Client: My target is an aspartate aminotransferase family protein from a Gammaproteobacteria bacterium: MAAGLASLQAFDEDENLRINDLGQRLRKGFNQAFQQSGIKGQALGSGSLSNILFVEGEVANARQSFDSMLRAGEHSKLLHLLMLQKGIASASRLMYCTSTAMTEVEVTKAVTALHESLTELRPFLERDHPESLH

My starting binder is a nanobody: QVQLVESGGGLVQAGGSLRLSCAASGITFSNYAMAWYRQDPGKQRALVARIYPLGSTEYDDSVKGRFTISRDNAKNTVHLQMNSLKPEDTAVYYCNAWDLVRGGSYWGQGTQVTVSS

How does it sit?

Consultant: Every structure and binding effect here is computed, not measured. Numbering is sequential along each chain, with no antibody scheme.

The nanobody lies against a helical surface. In CDR2, the backbones of Leu54, Gly55 and Ser56 hydrogen-bond to target Glu116, while Tyr52 rests on target His115 and Glu116, Pro53 meets target Thr112, and Glu58 bonds to target Thr119. In CDR3, Trp98 and Leu100 also reach target His115. Val101 joins CDR1's Asn31 against target Thr108.

Client: Binder Leu54 touches target Lys86 and Glu116, and Leu100 touches target Thr112 and His115. Would you expect Leu54Gln/Leu100Tyr to destabilise the complex?

Consultant: Yes, it is predicted to be destabilised, and no reliable pose emerges. Lost hydrophobic contact at 54 or extra bulk at 100 could contribute. The starting design remains the incumbent, our best so far.

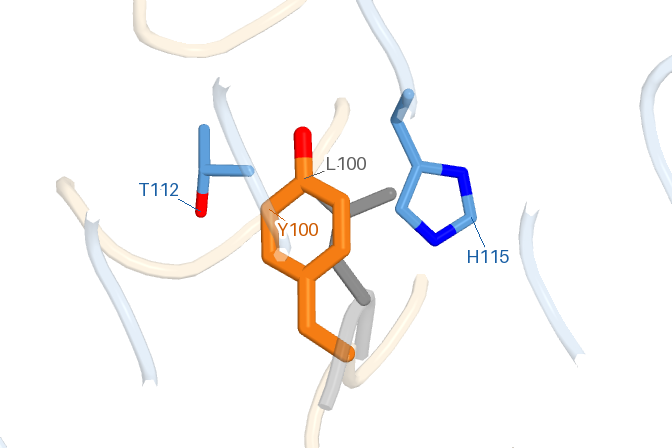
Leu100Tyr is laid onto the earlier pose, with the old side chain gray, the new one orange, and target Thr112 and His115 blue. These views use one predicted model apiece and draw its polar contacts as dashes; the text goes by what most predictions agree on, which may be fewer bonds.

Client: Tyr52Phe/Leu54Arg changes binder residues lying against target Glu116. I need something at least as good as the incumbent. Does this variant clear that bar?

Consultant: No, its predicted binding falls short, and its placement is uncertain. Arginine might be repelled by target Lys86, but neither swap is isolated.

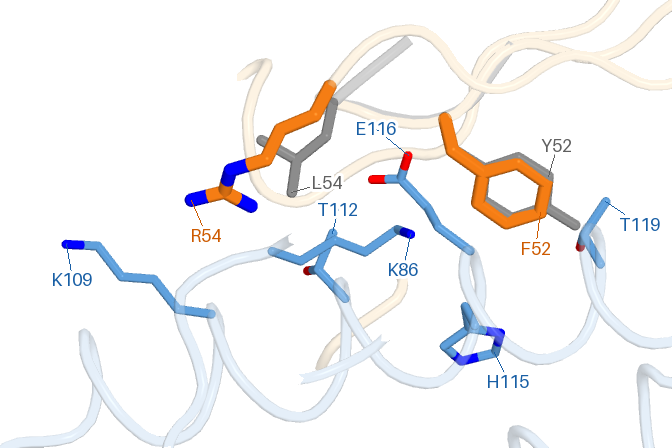
Tyr52Phe/Leu54Arg is laid onto the earlier pose near target Lys86, His115 and Glu116.

Client: Take Leu100Tyr alone, replacing the leucine whose backbone bonds to target His115. Is it affinity-enhancing, affinity-reducing or neutral?

Consultant: Affinity-reducing, in the prediction. There is no dependable pose to inspect, but the larger ring may fit poorly with the loops arranged as they are.

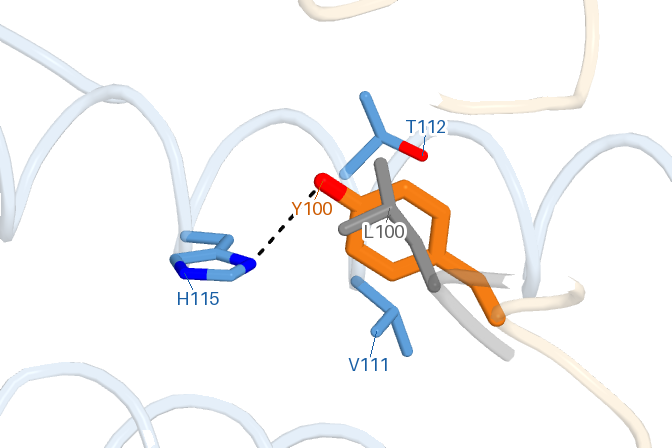
Leu100Tyr appears beside target Val111, Thr112 and His115.

Client: Binder Ser56 hydrogen-bonds to target Glu116 and Glu120, and Trp98 leans on target Gln36 and His115. Should Ser56Gly/Trp98Phe go into the affinity-maturation round?

Consultant: No; it seems to undermine modelled binding, leaving the docking unresolved. Glycine removes a hydroxyl suited to those carboxylates, and phenylalanine offers less surface than tryptophan. Either could matter.

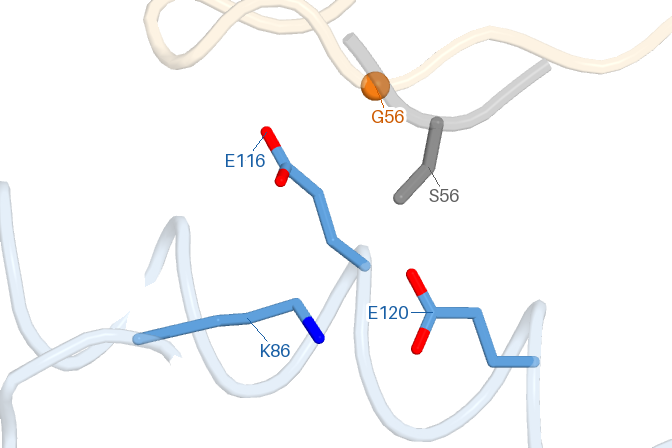
Ser56Gly is shown with target Lys86, Glu116 and Glu120.

Client: Would Trp98Gln, taking that ring away from target Gln36 and His115, compromise the binder's hold?

Consultant: Unlikely; the predicted hold stays about the same. Binder Gln98 and Tyr52 both gain hydrogen bonds to target Gln36, so polar contacts may offset the lost packing. The incumbent stays.

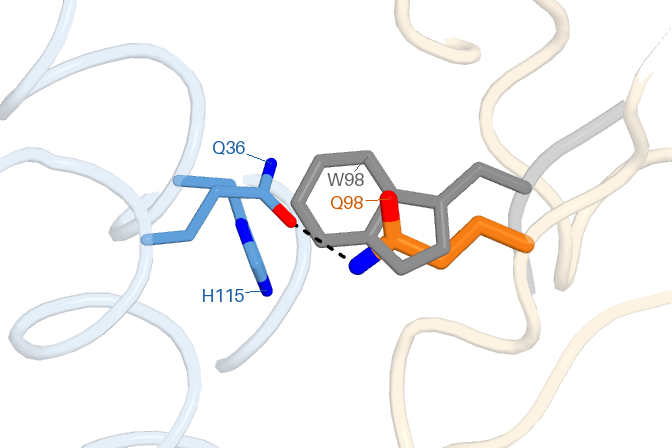
Trp98Gln is shown with target Gln36 and His115.

Client: Binder Ser30 only grazes target Thr112, while Val101 rests on target Thr108. Would you expect Ser30Glu/Val101Ser to destabilise the complex?

Consultant: Yes, the computed complex is less stable, with no trustworthy geometry. Serine may lose valine's nonpolar contact, though the added charge at 30 could also be responsible.

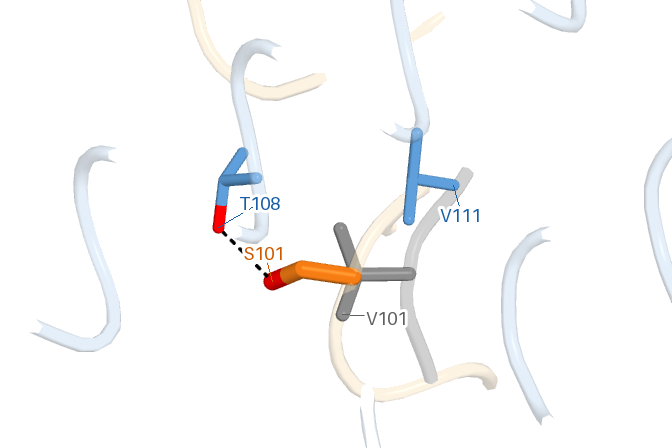
Val101Ser appears near target Thr108 and Val111.

Client: Ser30Arg/Ser56Gly replaces the serine skimming target Thr112 and the one bonding to target Glu116 and Glu120. Does it at least match the incumbent?

Consultant: No, it is predicted to fall short and finds no convincing pose. Both variants containing Gly56 lose ground, suggesting the hydroxyl is useful, although each carries another swap.

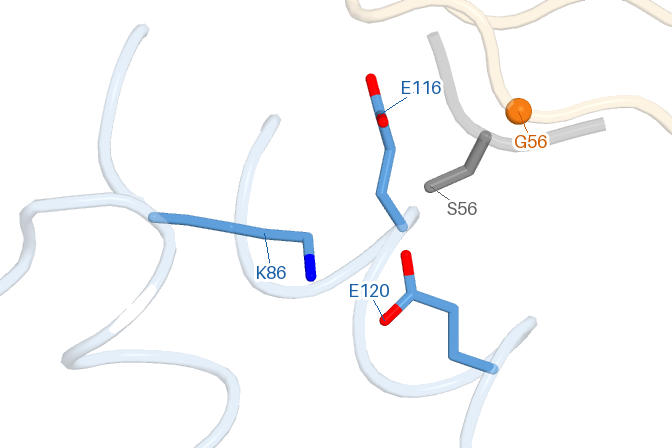
Ser56Gly appears beside target Lys86, Glu116 and Glu120.

Client: Binder Tyr52 touches target His115 and Glu116, and Leu54 touches target Lys86 and Glu116. How would you classify Tyr52Phe/Leu54Phe?

Consultant: Strongly affinity-enhancing, by prediction, and it becomes the incumbent. The pose shifts: Phe52 lies on target Thr112 and His115, and Phe54 on target Lys109. Binder Asn31 and Glu58 gain hydrogen bonds to target Glu104 and His115 respectively, while binder Pro53 and Ser56 lose contacts. The rings may suit the nonpolar parts of these helical side chains. Since Phe52 also occurs in a losing variant with Arg54, the choice at 54 appears to matter.

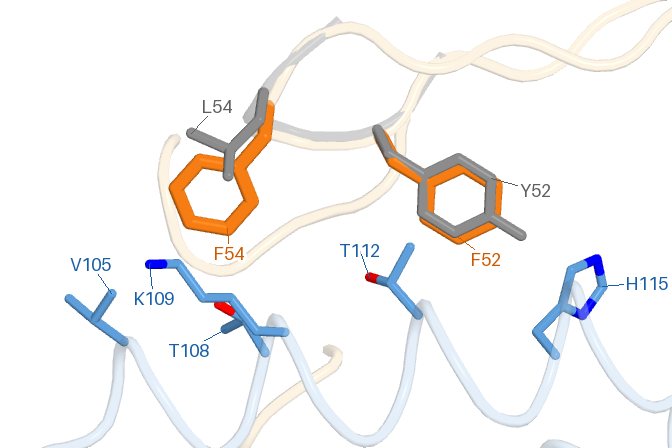
Tyr52Phe/Leu54Phe is shown near target Lys109, Thr112 and His115, with the old binder laid onto the new pose.

Client: Binder Phe52 now meets target Thr112 and His115, and Leu100 meets target Thr108. Should Phe52Ile/Leu100Met go into maturation?

Consultant: No; it is expected to undermine binding severely, and no clear pose results. Both replacements are hydrophobic, so shape probably matters as well as greasiness.

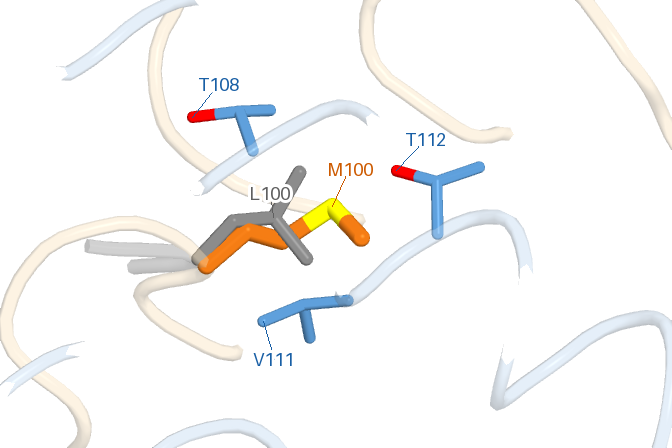
Leu100Met is shown with target Thr108, Val111 and Thr112.

Client: Binder Phe54 lies against target Lys109, and Gly103 brushes target Lys28 and Gln32. Would Phe54Asn/Gly103Ser compromise the hold?

Consultant: Yes, the modelled hold is far weaker and the placement unreliable. Asparagine may miss the ring's broad contact, or serine may restrict a loop that needs glycine's flexibility.

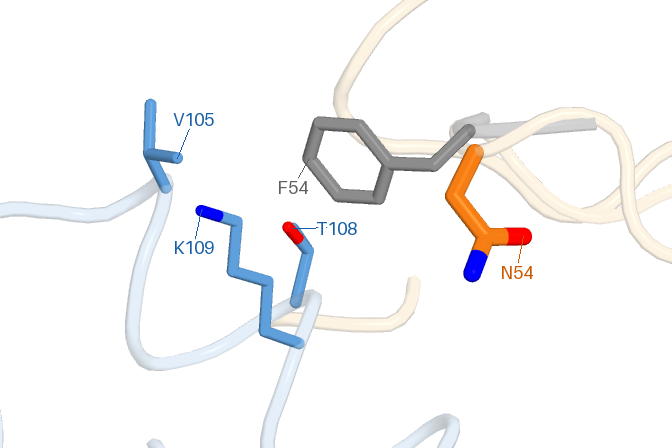
Phe54Asn is laid onto the earlier pose near target Val105, Thr108 and Lys109.

Client: With binder Leu100 against target Thr108, would you expect Leu100Tyr to destabilise this incumbent's complex?

Consultant: No, the prediction is a more stable complex, making this the incumbent. The pose shifts again. Tyr100 nestles against target Gly29, Val111, Thr112 and His115, hydrogen-bonding to the histidine. Binder Asn31 trades target Glu104 for Lys109 and Thr112, Tyr32 reaches target Thr108, and Phe54 leaves target Lys109. The same swap hurts the starting design, so its benefit seems to depend on the altered CDR2.

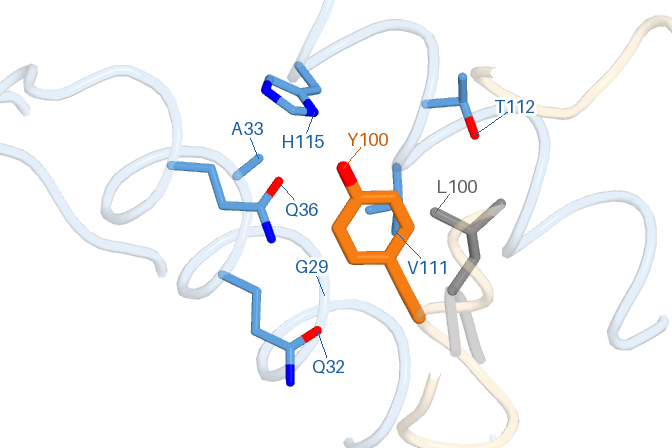
Leu100Tyr appears among target Gly29, Val111, Thr112 and His115.

Client: Binder Phe52 now touches target His115, Glu116 and Thr119. Val101 sits among target Arg25, Glu104, Val107 and Thr108. Does Phe52Ile/Val101Phe clear the incumbent's bar?

Consultant: No, it falls far short in predicted binding, without a credible pose. Isoleucine lacks a flat face for target His115, and phenylalanine may overfill valine's niche.

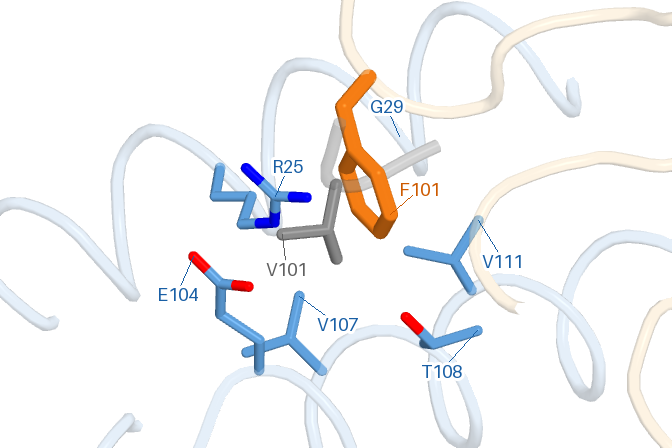
Val101Phe is shown with target Arg25, Glu104, Val107 and Thr108.

Client: Binder Ser56 bonds to target Glu116 and Glu120, and Trp98 contacts target Gln32, Gln36 and His115. Classify Ser56Thr/Trp98Tyr for me.

Consultant: Affinity-enhancing, as computed, and it takes over as incumbent. Thr56 keeps the bonding to target Glu116 and presses against target Thr119 and Glu120, while Tyr98 hydrogen-bonds to target Gln32. Binder Thr28 reaches target Val105, though Glu58 loses its bond to target Thr119. Threonine adds a methyl while keeping a hydroxyl, and tyrosine offers glutamine a polar partner; either could explain the gain.

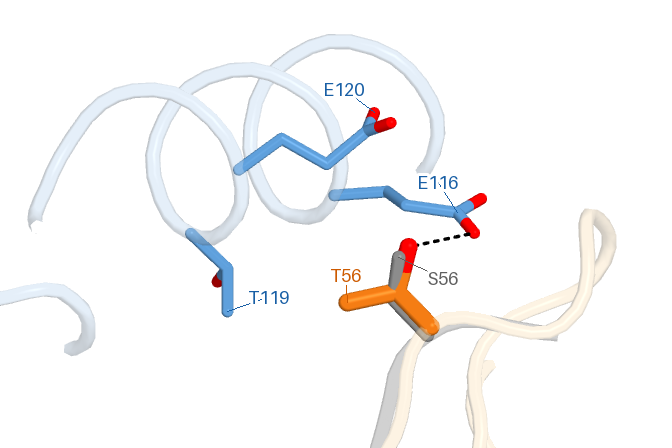
Ser56Thr appears beside target Glu116, Thr119 and Glu120.

Client: Should Phe52Gln, replacing the ring against target His115, Glu116 and Thr119, go into maturation?

Consultant: No; predicted binding drops sharply, and the pose becomes uncertain. This swap stands alone, making it the clearest evidence that a flexible polar chain cannot stand in for that ring.

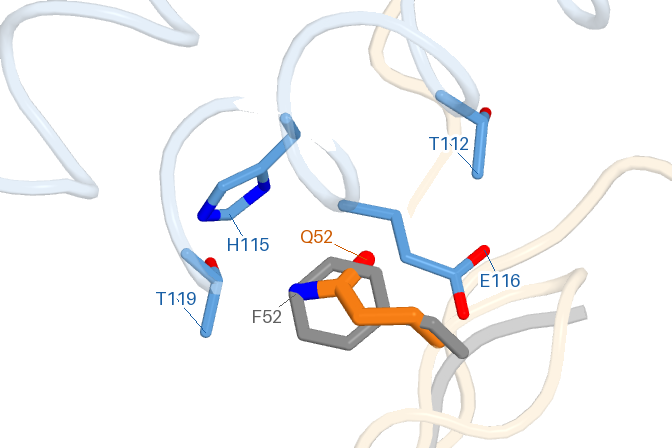
Phe52Gln is laid onto the earlier pose near target His115, Glu116 and Thr119.

Client: Binder Tyr32 rests on target Thr108. Would Tyr32Arg compromise the hold?

Consultant: Unlikely; the modelled hold is about the same. Arg32 still touches target Thr108, perhaps because its carbon stem substitutes for the ring. Binder Arg50, Tyr98 and Tyr100 gain contacts, while Thr28 and Val101 lose some. The incumbent keeps Tyr32.

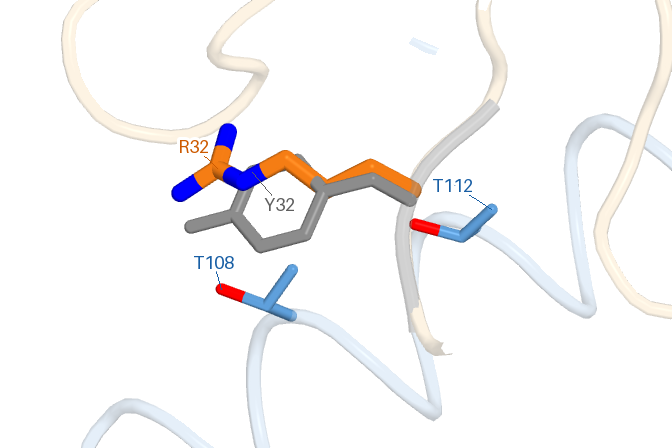
Tyr32Arg is shown with target Thr108 and Thr112.

Client: Binder Phe52 contacts target His115, Glu116 and Thr119, and Tyr100 contacts target Val111, Thr112 and His115. Would restoring the original residues with Phe52Tyr/Tyr100Leu destabilise the complex?

Consultant: Yes, it is expected to be greatly destabilised. Tyr52 hydrogen-bonds to target Thr119 but leaves His115. Leu100 touches target Thr112 and His115, with a backbone bond to the latter, but misses Val111. Binder Thr28 and Asn31 lose contacts too. The lost packing plausibly outweighs the new bond and other gains at binder Phe54 and Tyr98.

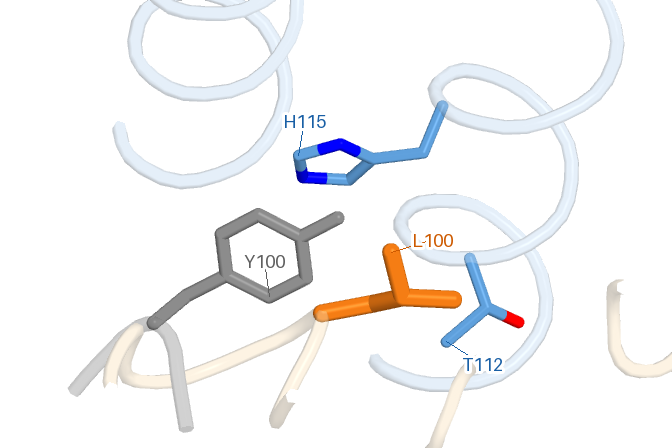
Tyr100Leu is shown near target Thr112 and His115, with the old binder laid onto the new pose.

Client: Binder Asn31 touches target Lys109 and has a backbone bond to target Thr112, while Gly103 skims target Gln32. Is Asn31Arg/Gly103Gln at least as good as the incumbent?

Consultant: No, its computed binding falls far short. Neither new residue keeps a consistent target contact, the pose moves, and binder Thr28, Tyr32 and Val101 lose packing. The longer chains may disturb how the loops seat.

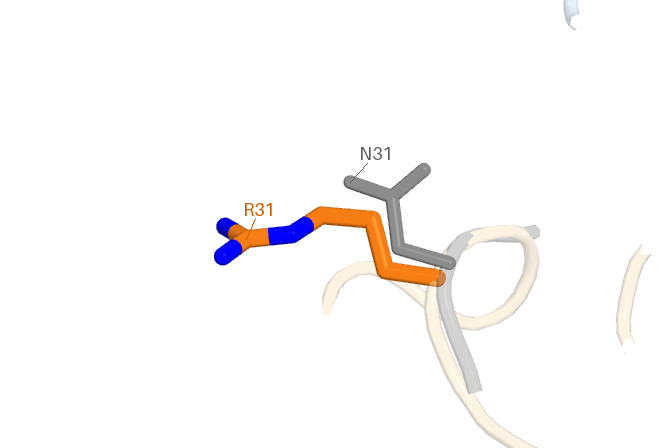
Asn31Arg is shown with the old binder laid onto the new pose and no target residue near enough to draw.

Client: Phe52Met/Tyr100Phe changes binder rings that both touch target His115. Is it affinity-enhancing, affinity-reducing or neutral?

Consultant: Strongly affinity-reducing, the prediction says, with no well-defined pose. Methionine gives up the ring at 52 and phenylalanine the hydroxyl at 100. Either loss might loosen the grip on target His115.

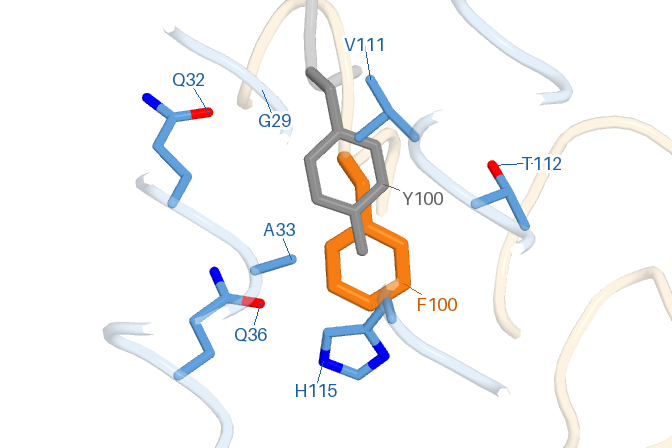
Tyr100Phe appears among target Gly29, Val111, Thr112 and His115.

Client: Which design comes out best overall?

Consultant: The one carrying Tyr52Phe/Leu54Phe/Ser56Thr/Trp98Tyr/Leu100Tyr, which has a confidently modelled interface and far better predicted binding than the start: QVQLVESGGGLVQAGGSLRLSCAASGITFSNYAMAWYRQDPGKQRALVARIFPFGTTEYDDSVKGRFTISRDNAKNTVHLQMNSLKPEDTAVYYCNAYDYVRGGSYWGQGTQVTVSS

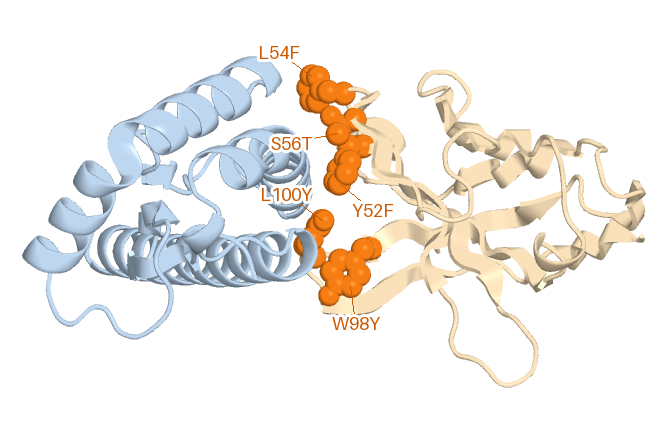
The whole final complex shows the target in pale blue, the binder in pale orange, and side chains differing from the start as orange spheres.

Client: So what does this target want from a binder?

Consultant: The predictions favor aromatic packing around target His115 together with hydrogen bonding to target Glu116. Binder Phe52 and Tyr100 supply that packing, and the backbone from 54 to 56 supplies bonds to the glutamate. They favor phenylalanine at 54, beside target Lys86, and a small hydroxyl-bearing residue at 56. Phe54, Thr56 and Tyr98 each arrive in paired swaps, so their separate contributions are unknown.

Further along the surface, the best design keeps compact binder residues: Asn31 by target Lys109 and Thr112, and Val101 by target Arg25, Glu104 and Val107. Binder positions 32 and 98 look more tolerant, with hydrogen-bonding side chains at 98 suiting the target's glutamines.

The predictions argue against nonaromatic residues at 52. More tentatively, since those swaps come paired, they discourage polar or charged residues at 54, glycine at 56, serine or phenylalanine at 101, and larger residues at 30, 31 or 103. They also favor treating the loops together, because Tyr100 helps predicted binding here only once Phe52 and Phe54 are in place.